# Designing a nanobody against thymidylate synthase

The target is thymidylate synthase from Erythrobacteraceae: MDSETVIARNEDIVAREVGGETVLLDLQGGTYYGLNEVGGRIWAMLETDSHSIAAICDVLETEFDAARGELEADVKALTADLKENGLVSLTG

The starting nanobody, numbered sequentially along its chain: QVQLVETGGGSVQAGDSLTLSCAASERVFSFARMGWYRQVPGKEREPVAALGKSGSLMNYADSVEGRFTISRDNAKNTMYLRMSSLKPEDTAVYYCAANLEPSEDGSFDYWGQGTQVTVSS

Backbone model:
Amino acid sequence: MDSETVIARNEDIVAREVGGETVLLDLQGGTYYGLNEVGGRIWAMLETDSHSIAAICDVLETEFDAARGELEADVKALTADLKENGLVSLTG
Amino acid sequence: QVQLVETGGGSVQAGDSLTLSCAASERVFSFARMGWYRQVPGKEREPVAALGKSGSLMNYADSVEGRFTISRDNAKNTMYLRMSSLKPEDTAVYYCAANLEPSEDGSFDYWGQGTQVTVSS
Repeated sequence: MDSETVIARNEDIVAREVGGETVLLDLQGGTYYGLNEVGGRIWAMLETDSHSIAAICDVLETEFDAARGELEADVKALTADLKENGLVSLTG
Repeated sequence: QVQLVETGGGSVQAGDSLTLSCAASERVFSFARMGWYRQVPGKEREPVAALGKSGSLMNYADSVEGRFTISRDNAKNTMYLRMSSLKPEDTAVYYCAANLEPSEDGSFDYWGQGTQVTVSS
């Protein structure tokens, strides 16, 4: 997985914002998940389009006070978590 | 050697809230996947909540129905489980667990001794 990897939401995931957190429900398995503020922002970006890790980091760099290298590492770690739980699909 | 210690257990009434803490002897929670499990006597230990390595994604068992929140504070090397709207069926021994390295099967290498939570109707 690198910065050119493209991320898209999988189907049948319903989201709701609660108190600054995003709550996801996987309708297929009935499992629910939480995302913190940064994770919720990333999830929101994927609502209408897929995006590369680089594109996501471009946006987050303007919205959060963090170094680009730190953002890339954090986004890659979250992407791995999301894929492992069947919430997103990755393409190159 | 990593040691995990749960605190915050106790007896409460249905509808109450309770927060469990899990402290580690080393800086485990900065680098690890971690979670909470519970066990009712005579039954298998079951997952309650888990926090991914990123710290940004949390997953929860269906049985907790949005009533619980897992979090961590890396500066204090402590993980938390906030439990609200407690029900008698939440009565169990609660364990925290952690891995230092990723695991494909979801297993955990380190476990606490457990803390009892009892919810009376």

Every structure and binding effect described here is a computational prediction, not a measurement.

Candidate 1. I'd call Leu57Ile, in the nanobody's CDR2 loop, a predicted loser for binding the target. The side chain stays hydrophobic but branches closer to the backbone. Neither version docks in a way the prediction can trust, so there are no contacts to explain the drop.

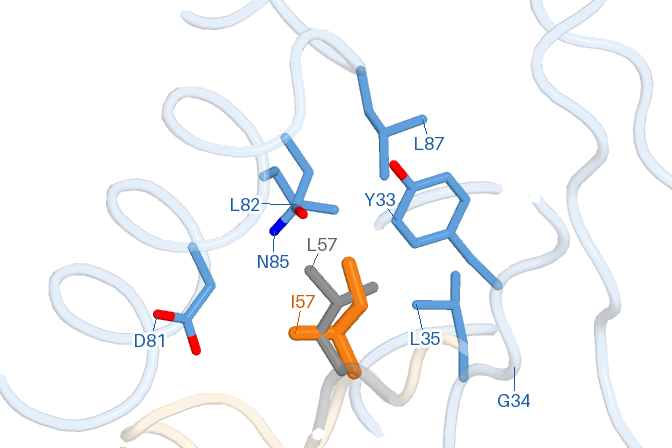
Leu57Ile near target Tyr33, Leu35 and Leu82, with the old side chain in gray, the new one in orange and target residues in blue. Here and below, any dashes link polar atoms that lie close in one sampled model; the description keeps to bonds found in a majority of the models.

Candidate 2. The Leu57Val + Met58Lys variant's modelled grip on the target is looser than before. One CDR2 side chain shrinks and its neighbour gains a positive charge. Placement on the target remains uncertain, and neither mutation can be singled out.

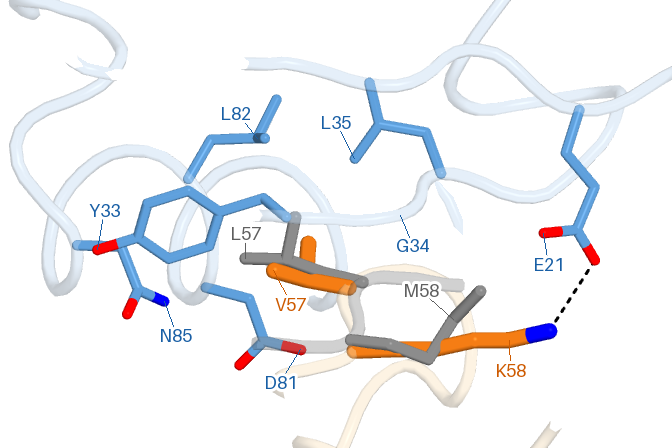
Leu57Val + Met58Lys, with target Glu21, Tyr33, Gly34 and Leu35.

Candidate 3. Against the target, Gly52Ala + Gly55Leu + Ser56Val + Ser103Arg makes for a worse binder in the prediction. CDR2 trades two flexible glycines and a hydroxyl for hydrophobic groups, while CDR3 gains a charge. No dependable interface emerges to show why this hurts.

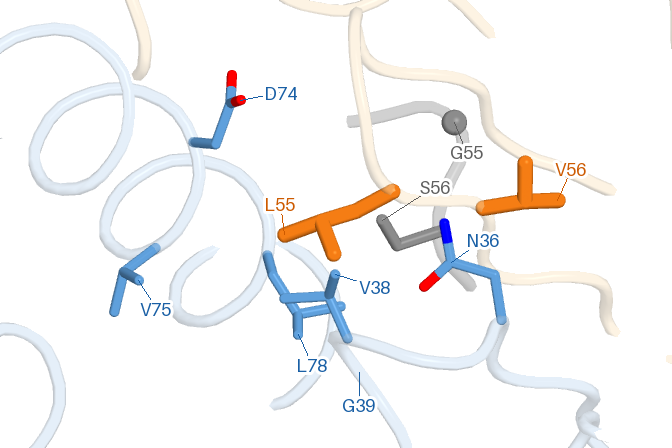
Gly55Leu and Ser56Val, with target Asn36, Asp74 and Leu78.

Candidate 4. In silico, the Ser54Ile variant's affinity declines relative to the incumbent, still the starting sequence. Replacing this small polar CDR2 residue with a greasy one leaves the docking unresolved and the cause unclear.

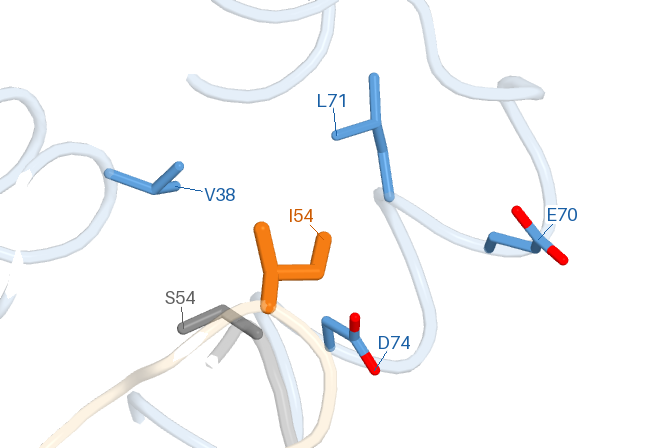
Ser54Ile, with the old binder laid onto the new pose near target Val38, Glu70, Leu71 and Asp74.

Candidate 5. The Val28Ile + Ser54Tyr + Leu57Pro + Met58Lys mutant is expected to bind less avidly than the incumbent. It slightly enlarges a CDR1 residue and gives CDR2 an aromatic ring, a backbone constraint and a charge. Again, there are no reliable contacts to interpret.

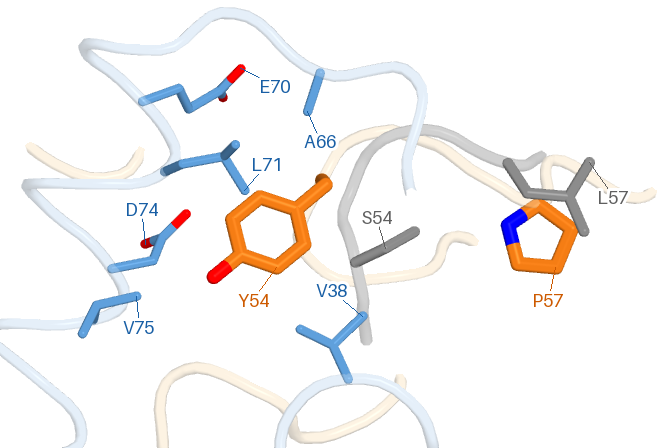
Ser54Tyr and Leu57Pro, with the old binder laid onto the new pose near target Val38, Leu71 and Asp74.

Candidate 6. The Asn59Ala variant is predicted to bind more strongly and becomes the incumbent. A credible complex now appears, with CDR2's Ala59 resting against target Tyr33. The nanobody's Met58 pairs backbones with Gly34 on a target strand, and its Leu57 nestles between that strand and a helix. Perhaps asparagine's short polar side chain fits poorly beside the tyrosine ring.

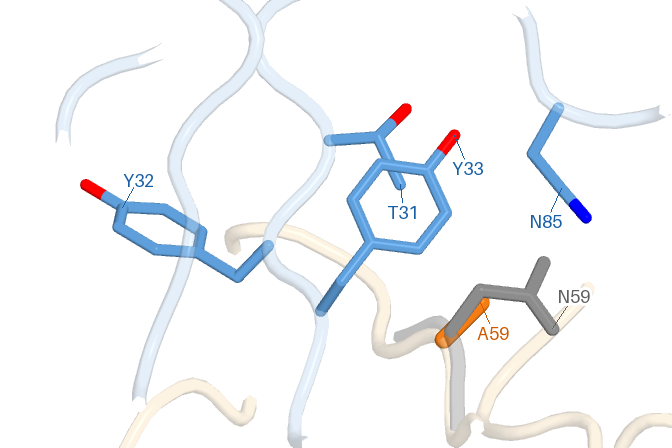
Asn59Ala, with target Thr31, Tyr32, Tyr33 and Asn85.

Candidate 7. I'd call Met58Arg + Ala59Asn a loser for predicted binding. In the incumbent, Met58 lies against target Gly34 and Leu35, and Ala59 against target Tyr33; the variant has no settled position. Restoring asparagine may be enough to explain that, so the cost of arginine is unknown.

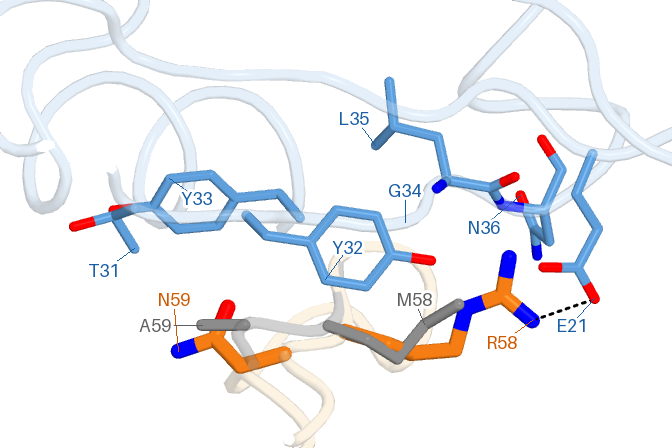
Met58Arg + Ala59Asn, with target Glu21 and the stretch from Thr31 to Asn36.

Candidate 8. The Ser54Asp + Gly55Ser + Ser56Ala + Leu57Thr variant's computed grip is far looser than before. The incumbent's Ser54 and Ser56 hydrogen-bond to target Asp81 and Asn36, respectively, and its Leu57 touches target Tyr33, Leu35, Leu82 and Leu87, among others. The variant no longer docks convincingly. Placing an acid beside target Asp81 and shrinking the hydrophobic anchor are both plausible causes.

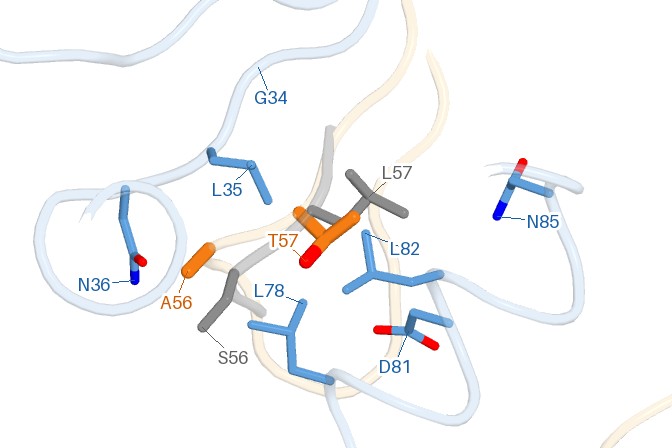
Ser56Ala and Leu57Thr, with the variant laid onto the earlier design's pose near target Leu35, Asn36 and Asp81.

Candidate 9. Against the target, Gly52His + Gly55Ile + Ser56Gly + Leu57Phe makes for a much worse modelled binder, with no well-defined complex. Both original glycines only graze the target near Asp81, so bulky replacements may crowd the loop. Ser56 also gives up the hydroxyl available to target Asn36. With four changes together, this says little about any one.

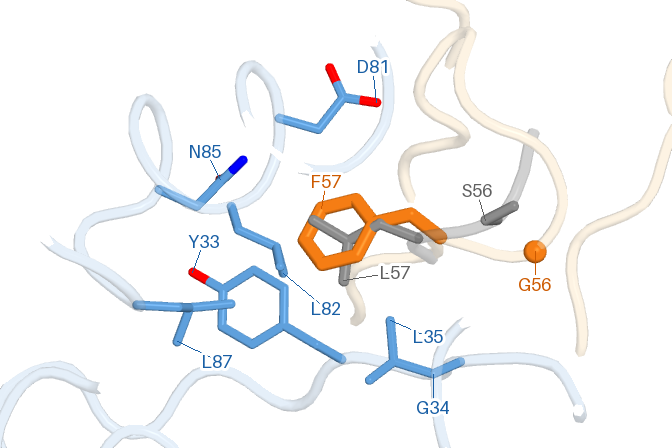
Ser56Gly and Leu57Phe, with target Tyr33, Leu35, Leu82 and Leu87.

Candidate 10. In silico, the Gly52Arg + Lys53Pro + Ser54Val + Ser56Gly variant's affinity falls far below the incumbent's. The backbones of Lys53 and Ser54 had both hydrogen-bonded to target Asp81. Proline has no backbone NH to donate, and both serine hydroxyls are gone, which may explain why the docking becomes unreliable.

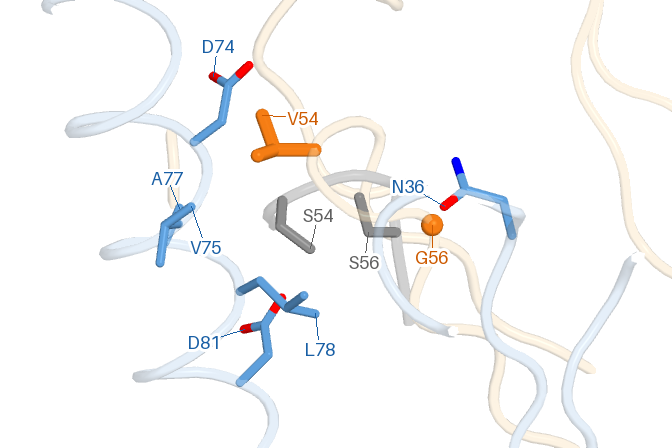
Ser54Val and Ser56Gly, with target Asn36, Ala77, Leu78 and Asp81.

Candidate 11. The Gly55Pro mutant should, by prediction, bind more avidly, and it takes over as the incumbent. Glycine brushed target Asn36 and Asp81; proline brushes only Asn36. Meanwhile, Ser54 loses a hydrogen bond to target Asp81, and Leu57 loses touch with target Asn85. The contacts don't explain the gain, though proline may stiffen the loop in a useful shape.

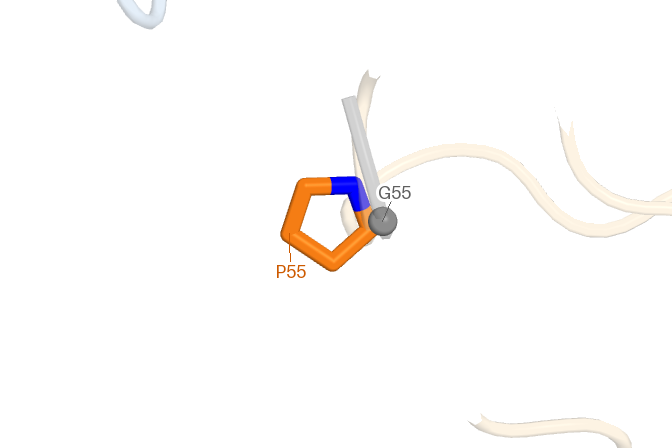
Gly55Pro, with no target residue close enough to be drawn.

Candidate 12. The Leu57Phe + Ala59Lys variant binds more strongly in the prediction, and both mutations carry forward. Phe57 keeps leucine's contacts and adds target Leu78 and Asn85, suggesting that the ring fills the hydrophobic hollow more completely. Lys59 lies along target Thr31 and Tyr33 and hydrogen-bonds to target Asn85. Elsewhere, the nanobody's Lys53 gains a salt bridge to target Glu84, while its Glu65 leaves target Tyr32. The credit can't be divided between the two mutations.

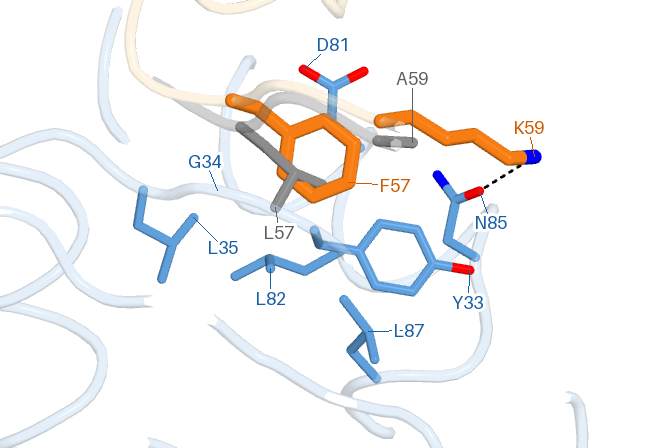
Leu57Phe + Ala59Lys, with target Tyr33, Leu35, Leu82, Asn85 and Leu87.

Candidate 13. I'd call Phe29Asp + Arg33Tyr + Lys53Met + Pro55Thr a predicted winner, making it the new incumbent. In CDR1, position 29 has no lasting contact before or after, but the nanobody's new Tyr33 leans on target Asp81 and hydrogen-bonds to it, where arginine had no steady partner. Thr55 meets Asp74, Ala77 and Leu78 on the target helix, and its backbone bonds to target Asn36. In exchange, Met53 gives up lysine's links to target Asp81 and Glu84, and Ser54 loses its helix contacts. The new interactions seem to outweigh the old, though no mutation is tested alone.

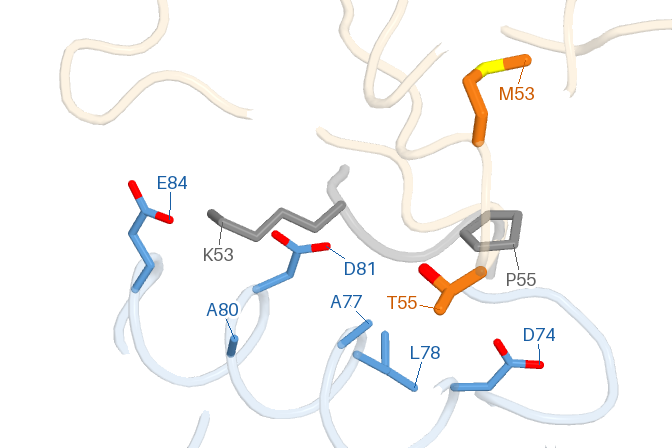
Lys53Met and Pro55Thr, with target Asp74, Ala77, Leu78, Asp81 and Glu84.

Candidate 14. The Phe57Ile variant's predicted grip is far looser than before. Phenylalanine spans the hollow lined by target Tyr33, Leu35, Leu78, Leu82 and Leu87, whereas with isoleucine no trustworthy complex forms. Hydrophobicity alone seems insufficient: since leucine did dock in earlier designs, branching next to the backbone may be part of the trouble.

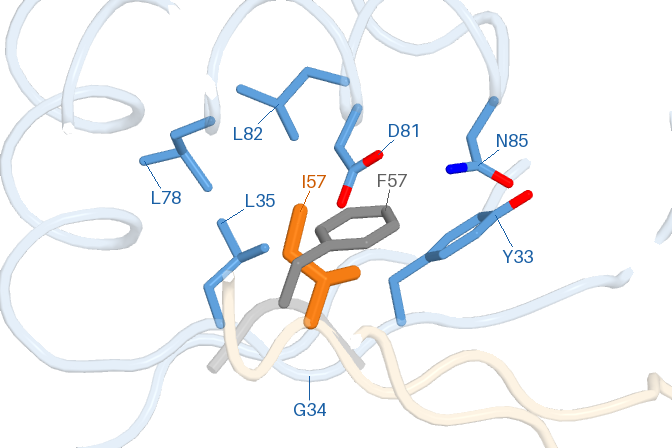
Phe57Ile, with target Tyr33, Leu35, Leu78 and Leu82.

Candidate 15. Against the target, Tyr33His + Thr55Ile + Phe57Met + Lys59Phe makes for a far worse computed binder, whose placement is uncertain. The changes shorten the side chain reaching target Asp81, enlarge the one against the helix, remove the anchoring ring and delete the amine that bonds to target Asn85. Any of these could contribute.

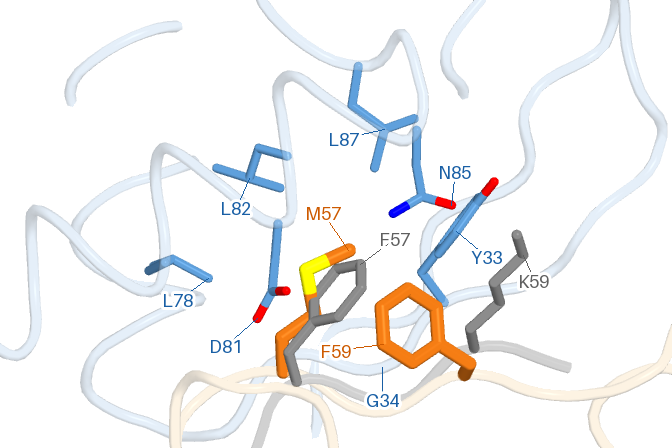
Phe57Met and Lys59Phe, with target Tyr33, Leu78, Leu82 and Asn85.

Candidate 16. In silico, the Phe57Thr variant's affinity drops steeply relative to the incumbent, and the defined interface disappears. Threonine is small, partly polar and branched like isoleucine, so it probably cannot cover the target leucines that phenylalanine reaches.

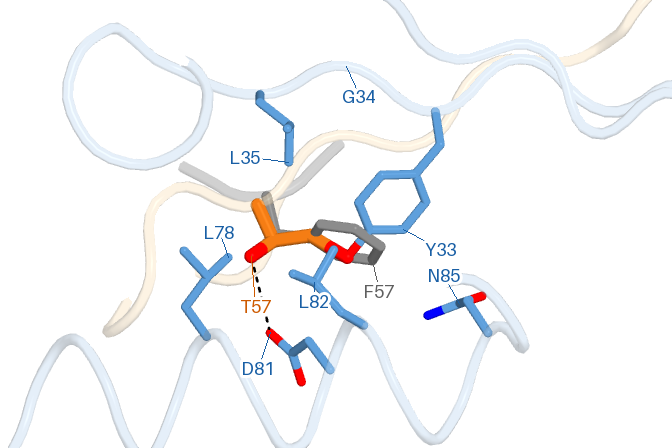
Phe57Thr, with target Leu35, Leu78, Asp81 and Leu82.

Candidate 17. The Phe57Tyr mutant is expected to bind much less avidly than the incumbent. Tyrosine still touches target Tyr33 and Asp81 but loses Asn85 and all four leucines. The nanobody's Thr55 also parts from target Asp74, and its Met58 from target Leu35. The added hydroxyl probably finds neither room nor a partner in the hollow, keeping the ring from seating.

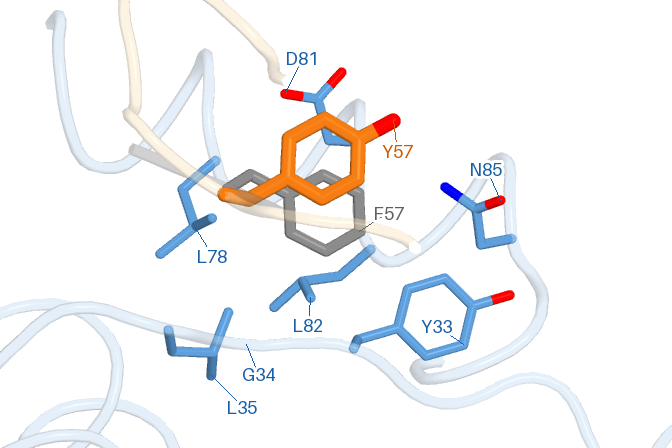
Phe57Tyr, with target Tyr33, Leu35, Leu78, Asp81 and Leu82.

The best design is candidate 13, which has a confidently modelled interface and is predicted to bind far better than the start. Relative to that start, it carries Phe29Asp + Arg33Tyr + Lys53Met + Gly55Thr + Leu57Phe + Asn59Lys.

Its sequence is: QVQLVETGGGSVQAGDSLTLSCAASERVDSFAYMGWYRQVPGKEREPVAALGMSTSFMKYADSVEGRFTISRDNAKNTMYLRMSSLKPEDTAVYYCAANLEPSEDGSFDYWGQGTQVTVSS

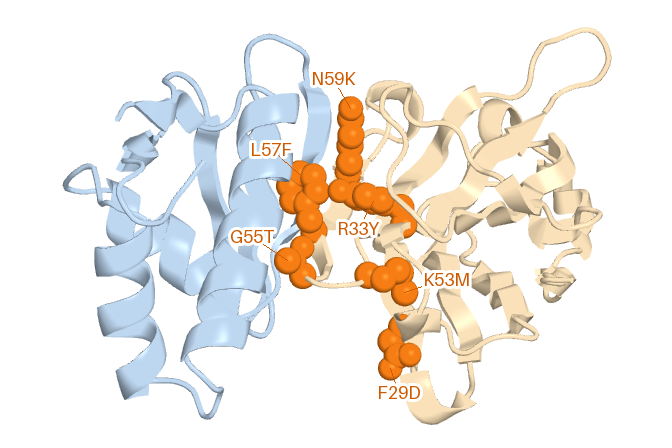
The whole final complex, with the target in pale blue, the binder in pale orange and the side chains that differ from the start as orange spheres.

So what does this target want? The predictions favor a CDR2 that runs along the target's strand and plugs the hollow between that strand and the helix. Phenylalanine at nanobody position 57 is the best-supported choice, reaching target Tyr33, Leu35, Leu78, Leu82 and Leu87. Beside it, the nanobody's Met58 and framework Tyr60 pair backbones with target Gly34 and Tyr32 and add close packing.

Around that core, the predictions favor side chains that combine packing with polarity, although these arrived in groups: Lys59 to lie on target Tyr33 and bond to Asn85, a compact Thr55 against the helix, and a CDR1 tyrosine at 33 for target Asp81. Ser56 stays small beside target Asn36.

They disfavor isoleucine, threonine and tyrosine at 57, and asparagine at 59. Charges at 58, large hydrophobic residues at 55 and the loss of Ser56 appear only in losing combinations, so treat those as cautions rather than rules.